Nanobody substitutions against a cupin barrel protein

This site asks a binder to recognize a strand surface of mixed chemistry, where leucines lie among charged and small polar residues. Nonpolar side chains need cover, charges need partners, and exposed backbone needs hydrogen bonds, all from the same few loops. The target is a Cupin 2 conserved barrel domain protein from Aminobacteriaceae, and the binder is a nanobody. All structures and binding outcomes here are computed, not measured.

Target sequence: MIICKDRQQKLKKDNPAGGTGSLHCLYAIPKGEGFSGSSFSMIGTMTLEPGASIGAHLHENDEECFVILSGEGLYEENDGTLHKVCAGDVTLTFRGERHGLSNTGKEPLVFIAMIVQ

Starting nanobody: QVQLQESGGGLVAAGGSLRLSCAASGNISNILMVGWYRQAPGKERELVASIYPRGATYYADSVKGRFTISRDNAKNTVYLAMASLKPEDTAVYYCAALEDNLDVIRRNDPSQYNYWGQGTQVTVSS

Modelled complex:
């Protein structure tokens, strides 16, 4: 299956997970619109503008992956520690874990987000 | 070589508001994060809120929705607007700054912060 870019859903989230500013989402698979029998519950290309952030939040019943495509930021791990991330870095958040992401750089922070159940 | 000076503390009735200021001087070009800590009598210092140079913020759960951290880069000043104050908010409030020289940052670890103000007392009467 191919999901062409022009069929993907655009969404702007303000203060995502209690964060700052806005998250621009381009969903290949929007939340709640996963295919029958598939574990993919969300796939999207995400953009955080400089100074924006996704607040730390819990993934109780799913797992999330970020693949950083461009820019840099601070990633909050489950233990509350902050780690610098840049293009090429991959983050994993397992069931029962918390994470967050802040764009502390000068350029847009662009990443792929994937949730599986 | 950064110096921090807090102001704006005082006595306020429960439900009231205060605005704290943290004026920074010296070479602030390498500051990654400015935070407000508080220390109640007999307790450890706890992070209340923090702000990055470009405006991203963090709040402790105990103050979310009541406190707002902000900055004025032209004045090198960070503010903590405190609303709906409660007696449990009574503490000495400290401004702290963390330099951009660590690989792993623990915002709740006071030992990682390089610069501290002298503190300003906030007392909330019941």
């Amino acid at each position: 299956m191919i999901i062409c870019k022009d069929r993907q859903q655009k969404l702007k989230k303000d203060n995502p997970a209690g964060g700052t500013g806005s998250l621009h989402c381009l969903y290949a698979i929007p939340k709640g619109e996963g295919f029958s029998g598939s574990s993919f519950s969300m796939i999207g290309t995400m953009t955080l503008e400089p100074g924006a952030s996704i607040g730390a939040h819990l993934h109780e019943n799913d797992e999330e992956c970020f693949v950083i495509l461009s820019g840099e930021g601070l990633y909050e791990e489950n233990d509350g520690t902050l780690h610098k991330v840049c293009a090429g870095d991959v983050t994993l958040t397992f069931r029962g874990e918390r994470h967050g992401l802040s764009n502390t750089g000068k350029e847009p922070l662009v990443f792929i987000a994937m949730i599986v159940q | 070589q950064v110096q921090l000076q807090e102001s704006g503390g005082g006595l306020v009735a429960a439900g009231g508001s205060l605005r704290l200021s943290c004026a920074a001087s010296g070479n602030i070009s390498n500051i990654l994060m400015v935070g407000w800590y508080r220390q109640a009598p007999g307790k450890e210092r706890e992070l209340v809120a923090s702000i990055y140079p470009r405006g991203a913020t963090y709040y402790a759960d105990s103050v979310k929705g009541r406190f707002t951290i902000s900055r004025d880069n032209a004045k090198n000043t960070v503010y903590l607007a405190m609303a709906s104050l409660k007696p449990e908010d009574t503490a000495v409030y400290y401004c702290a700054a963390l330099e951009d020289n660590l690989d792993v940052i623990r915002r709740n670890d006071p030992s990682q912060y390089n610069y501290w103000g002298q503190g300003t007392q906030v007392t909330v009467s019941s």

Numbering runs sequentially along each chain, not by an antibody scheme. At the start, the binder's CDR3 lies along a target strand. Its Ile105 shares a backbone hydrogen bond with target Leu82 and rests against that leucine, while its Asp100 and Arg107 form salt bridges with target Lys84 and Glu76, respectively. Binder Leu32 in CDR1 and Tyr52 in CDR2 touch target Leu74. Each design is made from the best so far, the parent, and compared with it.

Carrying D100E and I105D, both in CDR3, the binder is predicted to attach less firmly. The model cannot place it reliably, so its new contacts are unknown. Glutamate keeps the charge that pairs with target Lys84 but lengthens its reach, and aspartate puts a carboxylate where isoleucine covers target Leu82. Burying that charge is plausibly costly, though either substitution could be responsible. The starting design remains the parent.

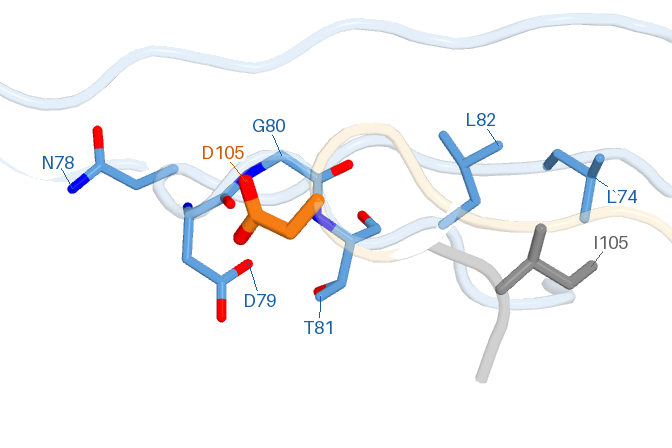
I105D, laid onto the parent's pose near target Leu74, Thr81 and Leu82, with the old side chain gray, the new one orange and target residues blue. These views use one predicted model apiece and draw its polar contacts as dashes; the discussion ignores those that don't recur across predictions.

With Y52L in CDR2 and D103T in CDR3, binding rises, per the model. Binder Leu52 keeps the tyrosine's contact with target Leu74 and gives up the one with Thr104. Binder Asp103 only grazes the target strand, whereas Thr103 makes a backbone hydrogen bond with target Lys84. Binder Arg54 also settles against target Gly51. Closer strand pairing may explain the gain, but the substitutions are not separated. Both carry forward in the new parent.

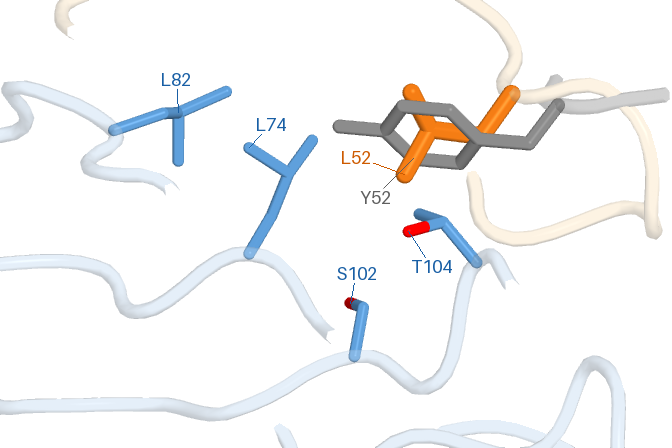
Y52L with target Leu74, Leu82, Ser102 and Thr104.

For D100Y with L102V, the forecast is much worse, with no dependable binding mode. In the parent, binder Leu102 merely brushes target Lys84, while Asp100 forms a salt bridge with it. Tyrosine is bulky and neutral and cannot replace that ion pair, making it the likelier culprit. Neither substitution is kept.

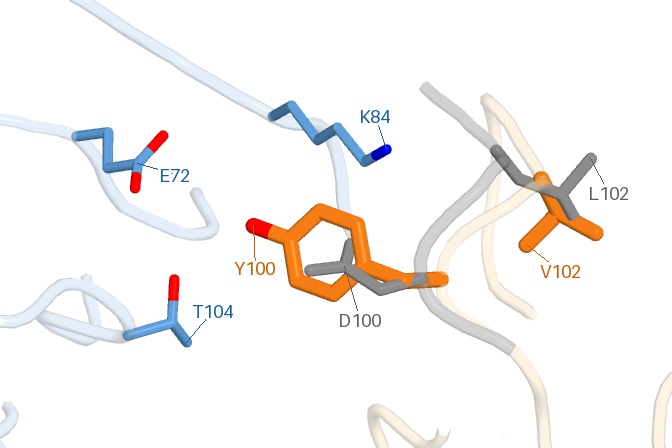
D100Y and L102V with target Glu72, Lys84 and Thr104.

If L32E in CDR1 and A56P in CDR2 are tested together, the design is expected to come out behind the parent. Binder position 32 stays at the fringe of target Leu74 and Thr104, and position 56 stays loosely beside target Ser53 and Ser102, losing a faint touch on Thr20. Binder Ile105 even gains contact with target Leu74. The contacts explain little, though a charge near leucine or a stiffened loop could be unfavorable.

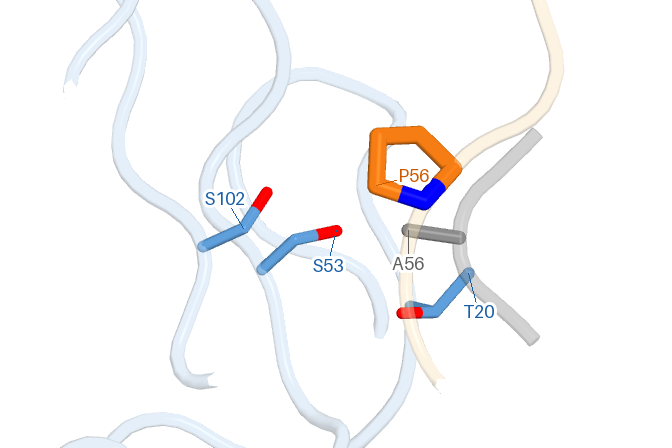
A56P with target Thr20, Ser53 and Ser102.

The computed binding call for T103V with R106A is a loss. Valine has threonine's shape without its hydroxyl, and the backbone hydrogen bond from binder position 103 to target Lys84 disappears. Position 106 hardly reaches target Thr81 as either arginine or alanine. The lost bond is a reasonable suspect, although removing the arginine may also matter.

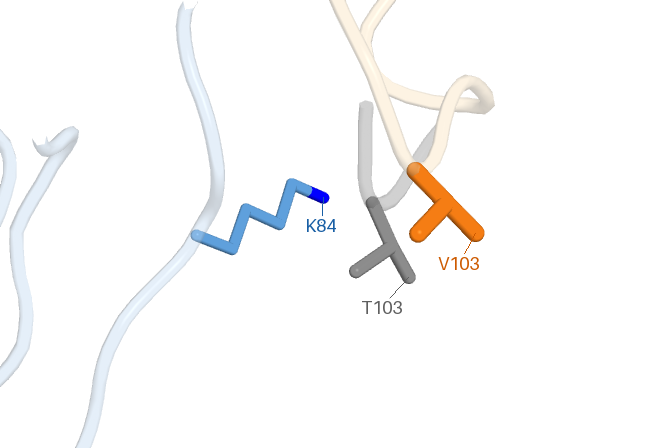
T103V beside target Lys84.

Carrying I105L, the binder should attach with about equal firmness in the model. Leucine preserves both the backbone hydrogen bond and the side-chain contact with target Leu82. This spot apparently accepts either branching pattern in a nonpolar side chain of this size. The parent keeps Ile105.

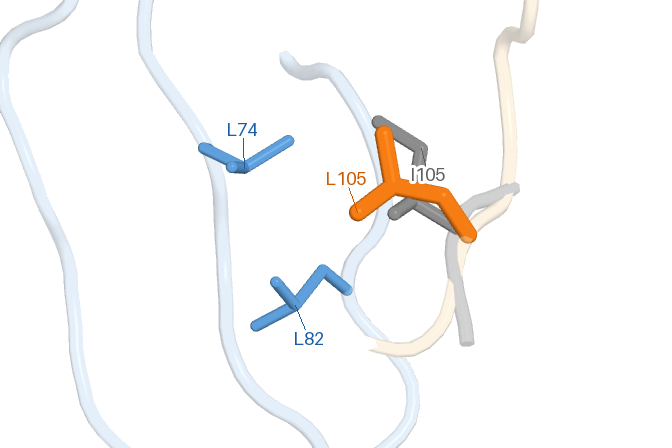
I105L with target Leu74 and Leu82.

With R54L in CDR2 and N108G in CDR3, predicted binding drops. Binder Arg54 lies against target Gly51, close to the like charge of target Lys106. Leucine removes that repulsion and touches both target Pro50 and Gly51, and binder Leu102 gains a backbone hydrogen bond to target Lys84. Binder position 108 has no lasting contact either way. These changes look helpful and do not account for the loss. The parent stands.

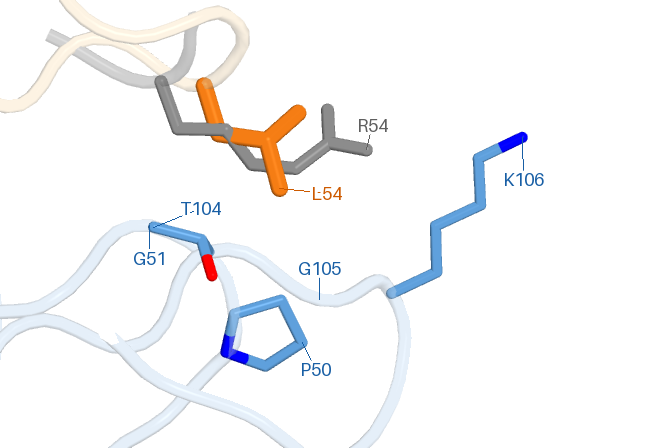
R54L with target Pro50, Gly51 and Lys106.

In a word, the prediction for T103R with R106Y is worse. Binder Arg103 retains the backbone hydrogen bond to target Lys84, and Tyr106 lies against target Thr81 more closely than the arginine does. No lost contact explains the result. A positive side chain near the target's lysine may be unwelcome, but that is an inference from a double substitution, which is set aside.

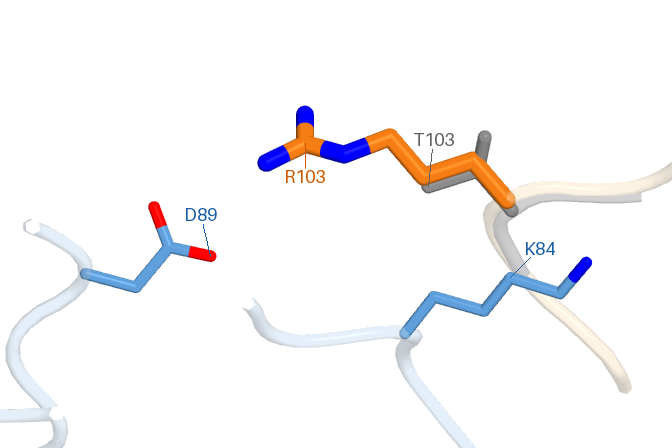
T103R with target Lys84 and Asp89.

If D100L is tested, it is expected to fall far behind the parent. The model finds no convincing placement for the binder. Leucine resembles aspartate in shape but has no charge to offer target Lys84. Because this substitution is made alone, it ties the loss to position 100 and suggests that the salt bridge is an anchor.

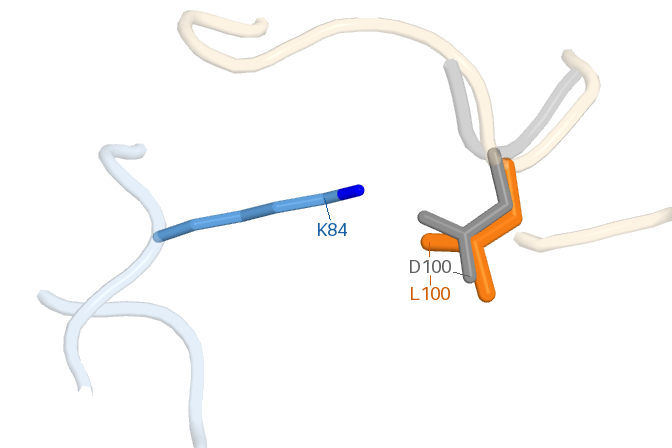
D100L beside target Lys84.

The modelled call for T103N with I105N is a large loss. Again the complex has no reliable geometry. In the parent, both binder positions hydrogen-bond to the target strand through their backbones, and Ile105 also covers target Leu82. Asparagine is a poor nonpolar partner and less inclined to an extended strand than threonine or isoleucine, so either change could loosen the pairing.

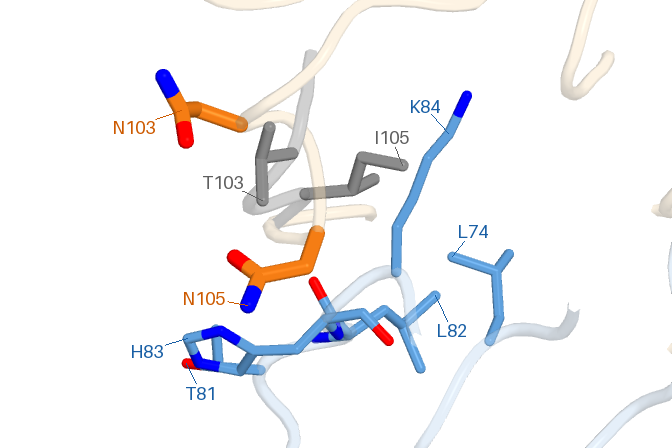
I105N and T103N, laid onto the parent's pose along target Leu82, His83 and Lys84.

Carrying N108G alone, the binder is predicted to hold about as firmly as the parent. Neither asparagine nor glycine engages the target steadily. Elsewhere, binder Leu32 meets target Thr104, and binder Arg106 gains a salt bridge with target Asp79 and a hydrogen bond to Thr81, without clear benefit. The parent is unchanged. This neutral result points to Leu54 as the likely liability in the earlier R54L and N108G pair.

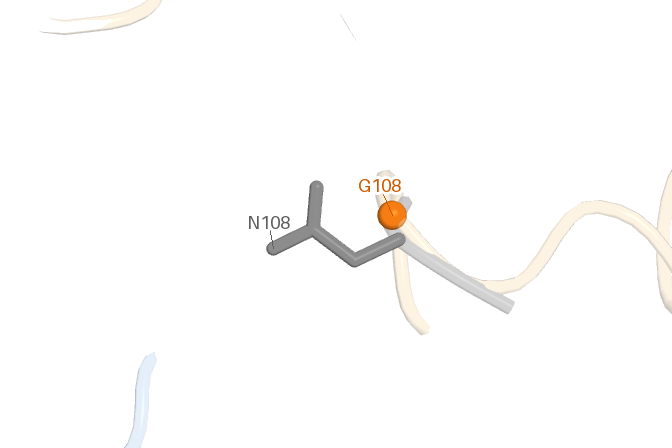
N108G, with no target residue close enough to draw.

With L32P and R106K, binding drops sharply, per the model. The binder no longer docks in a trustworthy way, although both original residues make only glancing contact, Leu32 with target Leu74 and Thr104, and Arg106 with target Thr81. Lysine preserves the charge, whereas proline restricts the backbone and removes an amide hydrogen. A distorted CDR1 is therefore plausible but unproven.

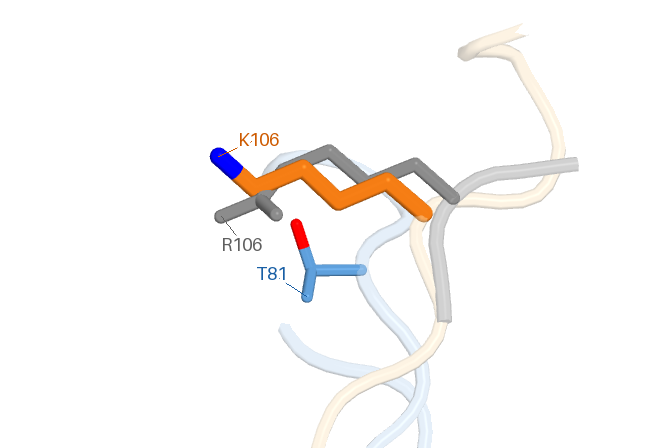
R106K beside target Thr81.

Summed up in a word, the computed effect of T57A is neutral. This CDR2 position has no persistent target contact as threonine or alanine, so trimming the hydroxyl and methyl groups takes nothing obvious from the interface. The parent retains Thr57.

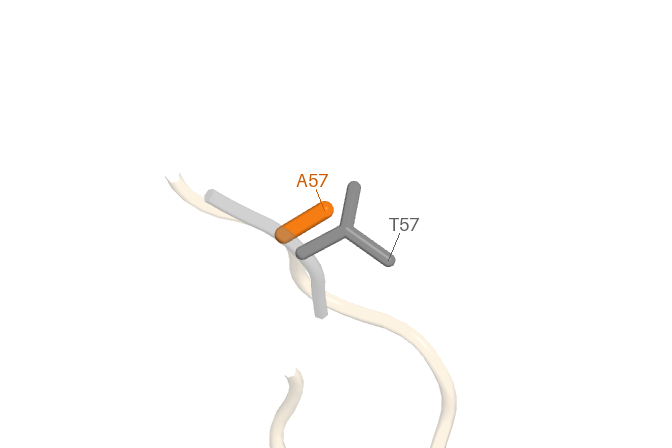
T57A, with no target residue near enough to show.

If R54G is tested, it is expected to come out far ahead of the parent. The binder gives up the arginine's contact with target Gly51 and sheds the positive charge near target Lys106. The Gly54 backbone hydrogen-bonds to target Thr20, and binder Leu32 closes against target Thr104. Charge relief seems insufficient as an explanation, since leucine removes the same charge in a design that fares worse. Glycine's small size and backbone freedom probably let CDR2 sit more comfortably. This design becomes the parent.

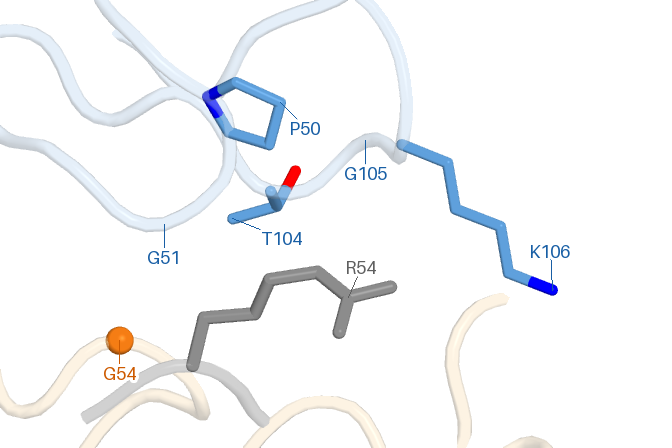
R54G with target Pro50, Gly51 and Lys106.

The predicted binding call for T57A with N108G is a gain. Neither binder position makes steady contact before or after, so the contacts offer no explanation. Each substitution is about neutral alone on the earlier Arg54 parent. Together, and alongside Gly54, they may act indirectly on loop shape. Both are carried forward.

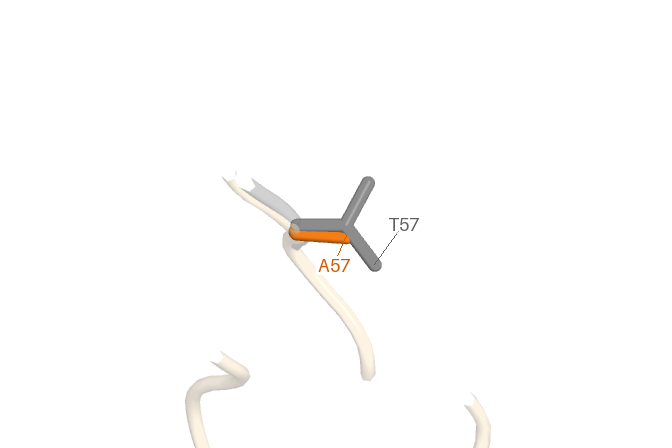
T57A in the double substitution, with no target residue within drawing range.

Carrying G55Y and A56T in CDR2, the binder is expected to attach less firmly. Binder Tyr55 only skims target Thr20, as the glycine does. Thr56 turns a loose approach into a hydrogen bond with target Ser53, and the Gly54 backbone bond to target Thr20, which has faded in the parent, returns. The added bonds do not explain a loss, but larger side chains may strain this turn. The parent stays.

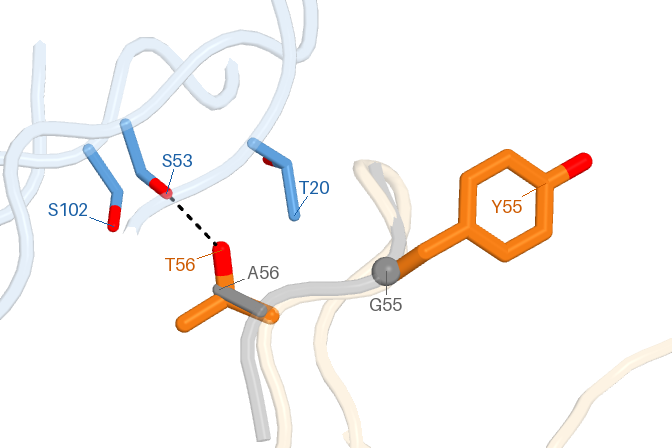
A56T and G55Y with target Thr20, Ser53 and Ser102.

With T103G and I105M, modelled binding falls steeply. The backbone hydrogen bonds to target Lys84 and Leu82 survive, but methionine loses isoleucine's side-chain contact with Leu82, and binder Arg107 loses its hydrogen bond to the backbone of target Gly80. Strand pairing alone seems not to be enough. Poorer nonpolar cover and a more flexible CDR3 could both contribute, and the design is dropped.

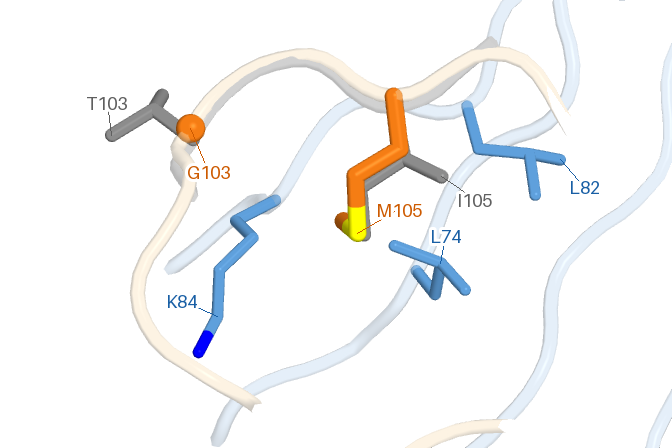
I105M and T103G with target Leu74, Leu82 and Lys84.

The predicted verdict on G54E with A57P is far worse. Where binder Gly54 barely reaches target Thr20 and Gly51, Glu54 makes a backbone hydrogen bond to Thr20, lies against Gly51 and hydrogen-bonds to target Ser102. Binder position 57 remains out of steady contact. The longer contact list does not explain the loss. Restoring a side chain at 54, partly burying its charge or stiffening CDR2 with proline could each be costly.

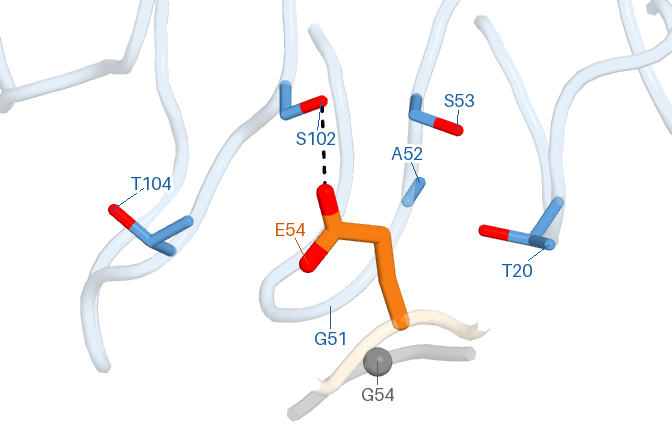
G54E with target Thr20, Gly51 and Ser102.

The best design overall carries Y52L, R54G, T57A, D103T and N108G. It is predicted to bind far better than the start, and its interface is modelled with confidence.

Final nanobody: QVQLQESGGGLVAAGGSLRLSCAASGNISNILMVGWYRQAPGKERELVASILPGGAAYYADSVKGRFTISRDNAKNTVYLAMASLKPEDTAVYYCAALEDNLTVIRRGDPSQYNYWGQGTQVTVSS

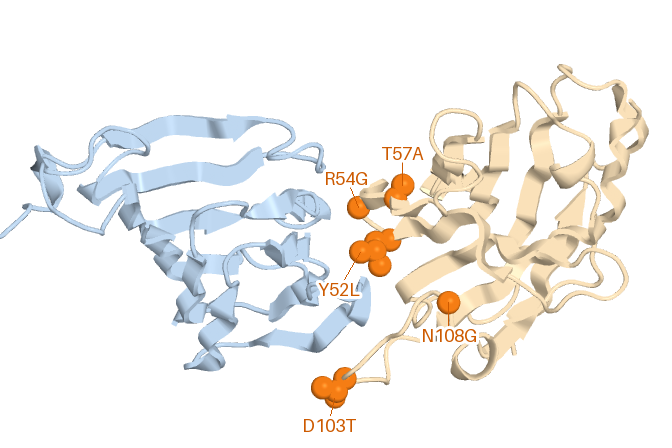
The whole final complex, with the target pale blue, the binder pale orange and side chains that differ from the start as orange spheres.

The predictions favor a CDR3 paired with the target strand from Leu82 to Lys84 and flanked by complementary charges. Binder Asp100 serves target Lys84, and every design replacing it fares worse. Binder Arg107 pairs with target Glu76 and also contacts Gly80 and Leu82, though no substitution tests it. Between them, Thr103 and Ile105 supply backbone hydrogen bonds, and Val104 rests on target His83. Threonine is the best-supported choice at 103, although it is never changed alone. Position 105 suits a branched nonpolar side chain, isoleucine or leucine, over target Leu82.

Beyond CDR3, the predictions favor binder Leu52 against target Leu74, Leu32 against target Thr104, and glycine at 54, the clearest single gain. Alanine at 57 and glycine at 108 help as a pair without steady contact. They argue against uncharged residues at 100, polar ones at 105 and bulk at 54 to 56, and more tentatively against proline in CDR1 or CDR2. Extra contacts alone are a poor guide here, since several designs gain them while losing predicted binding.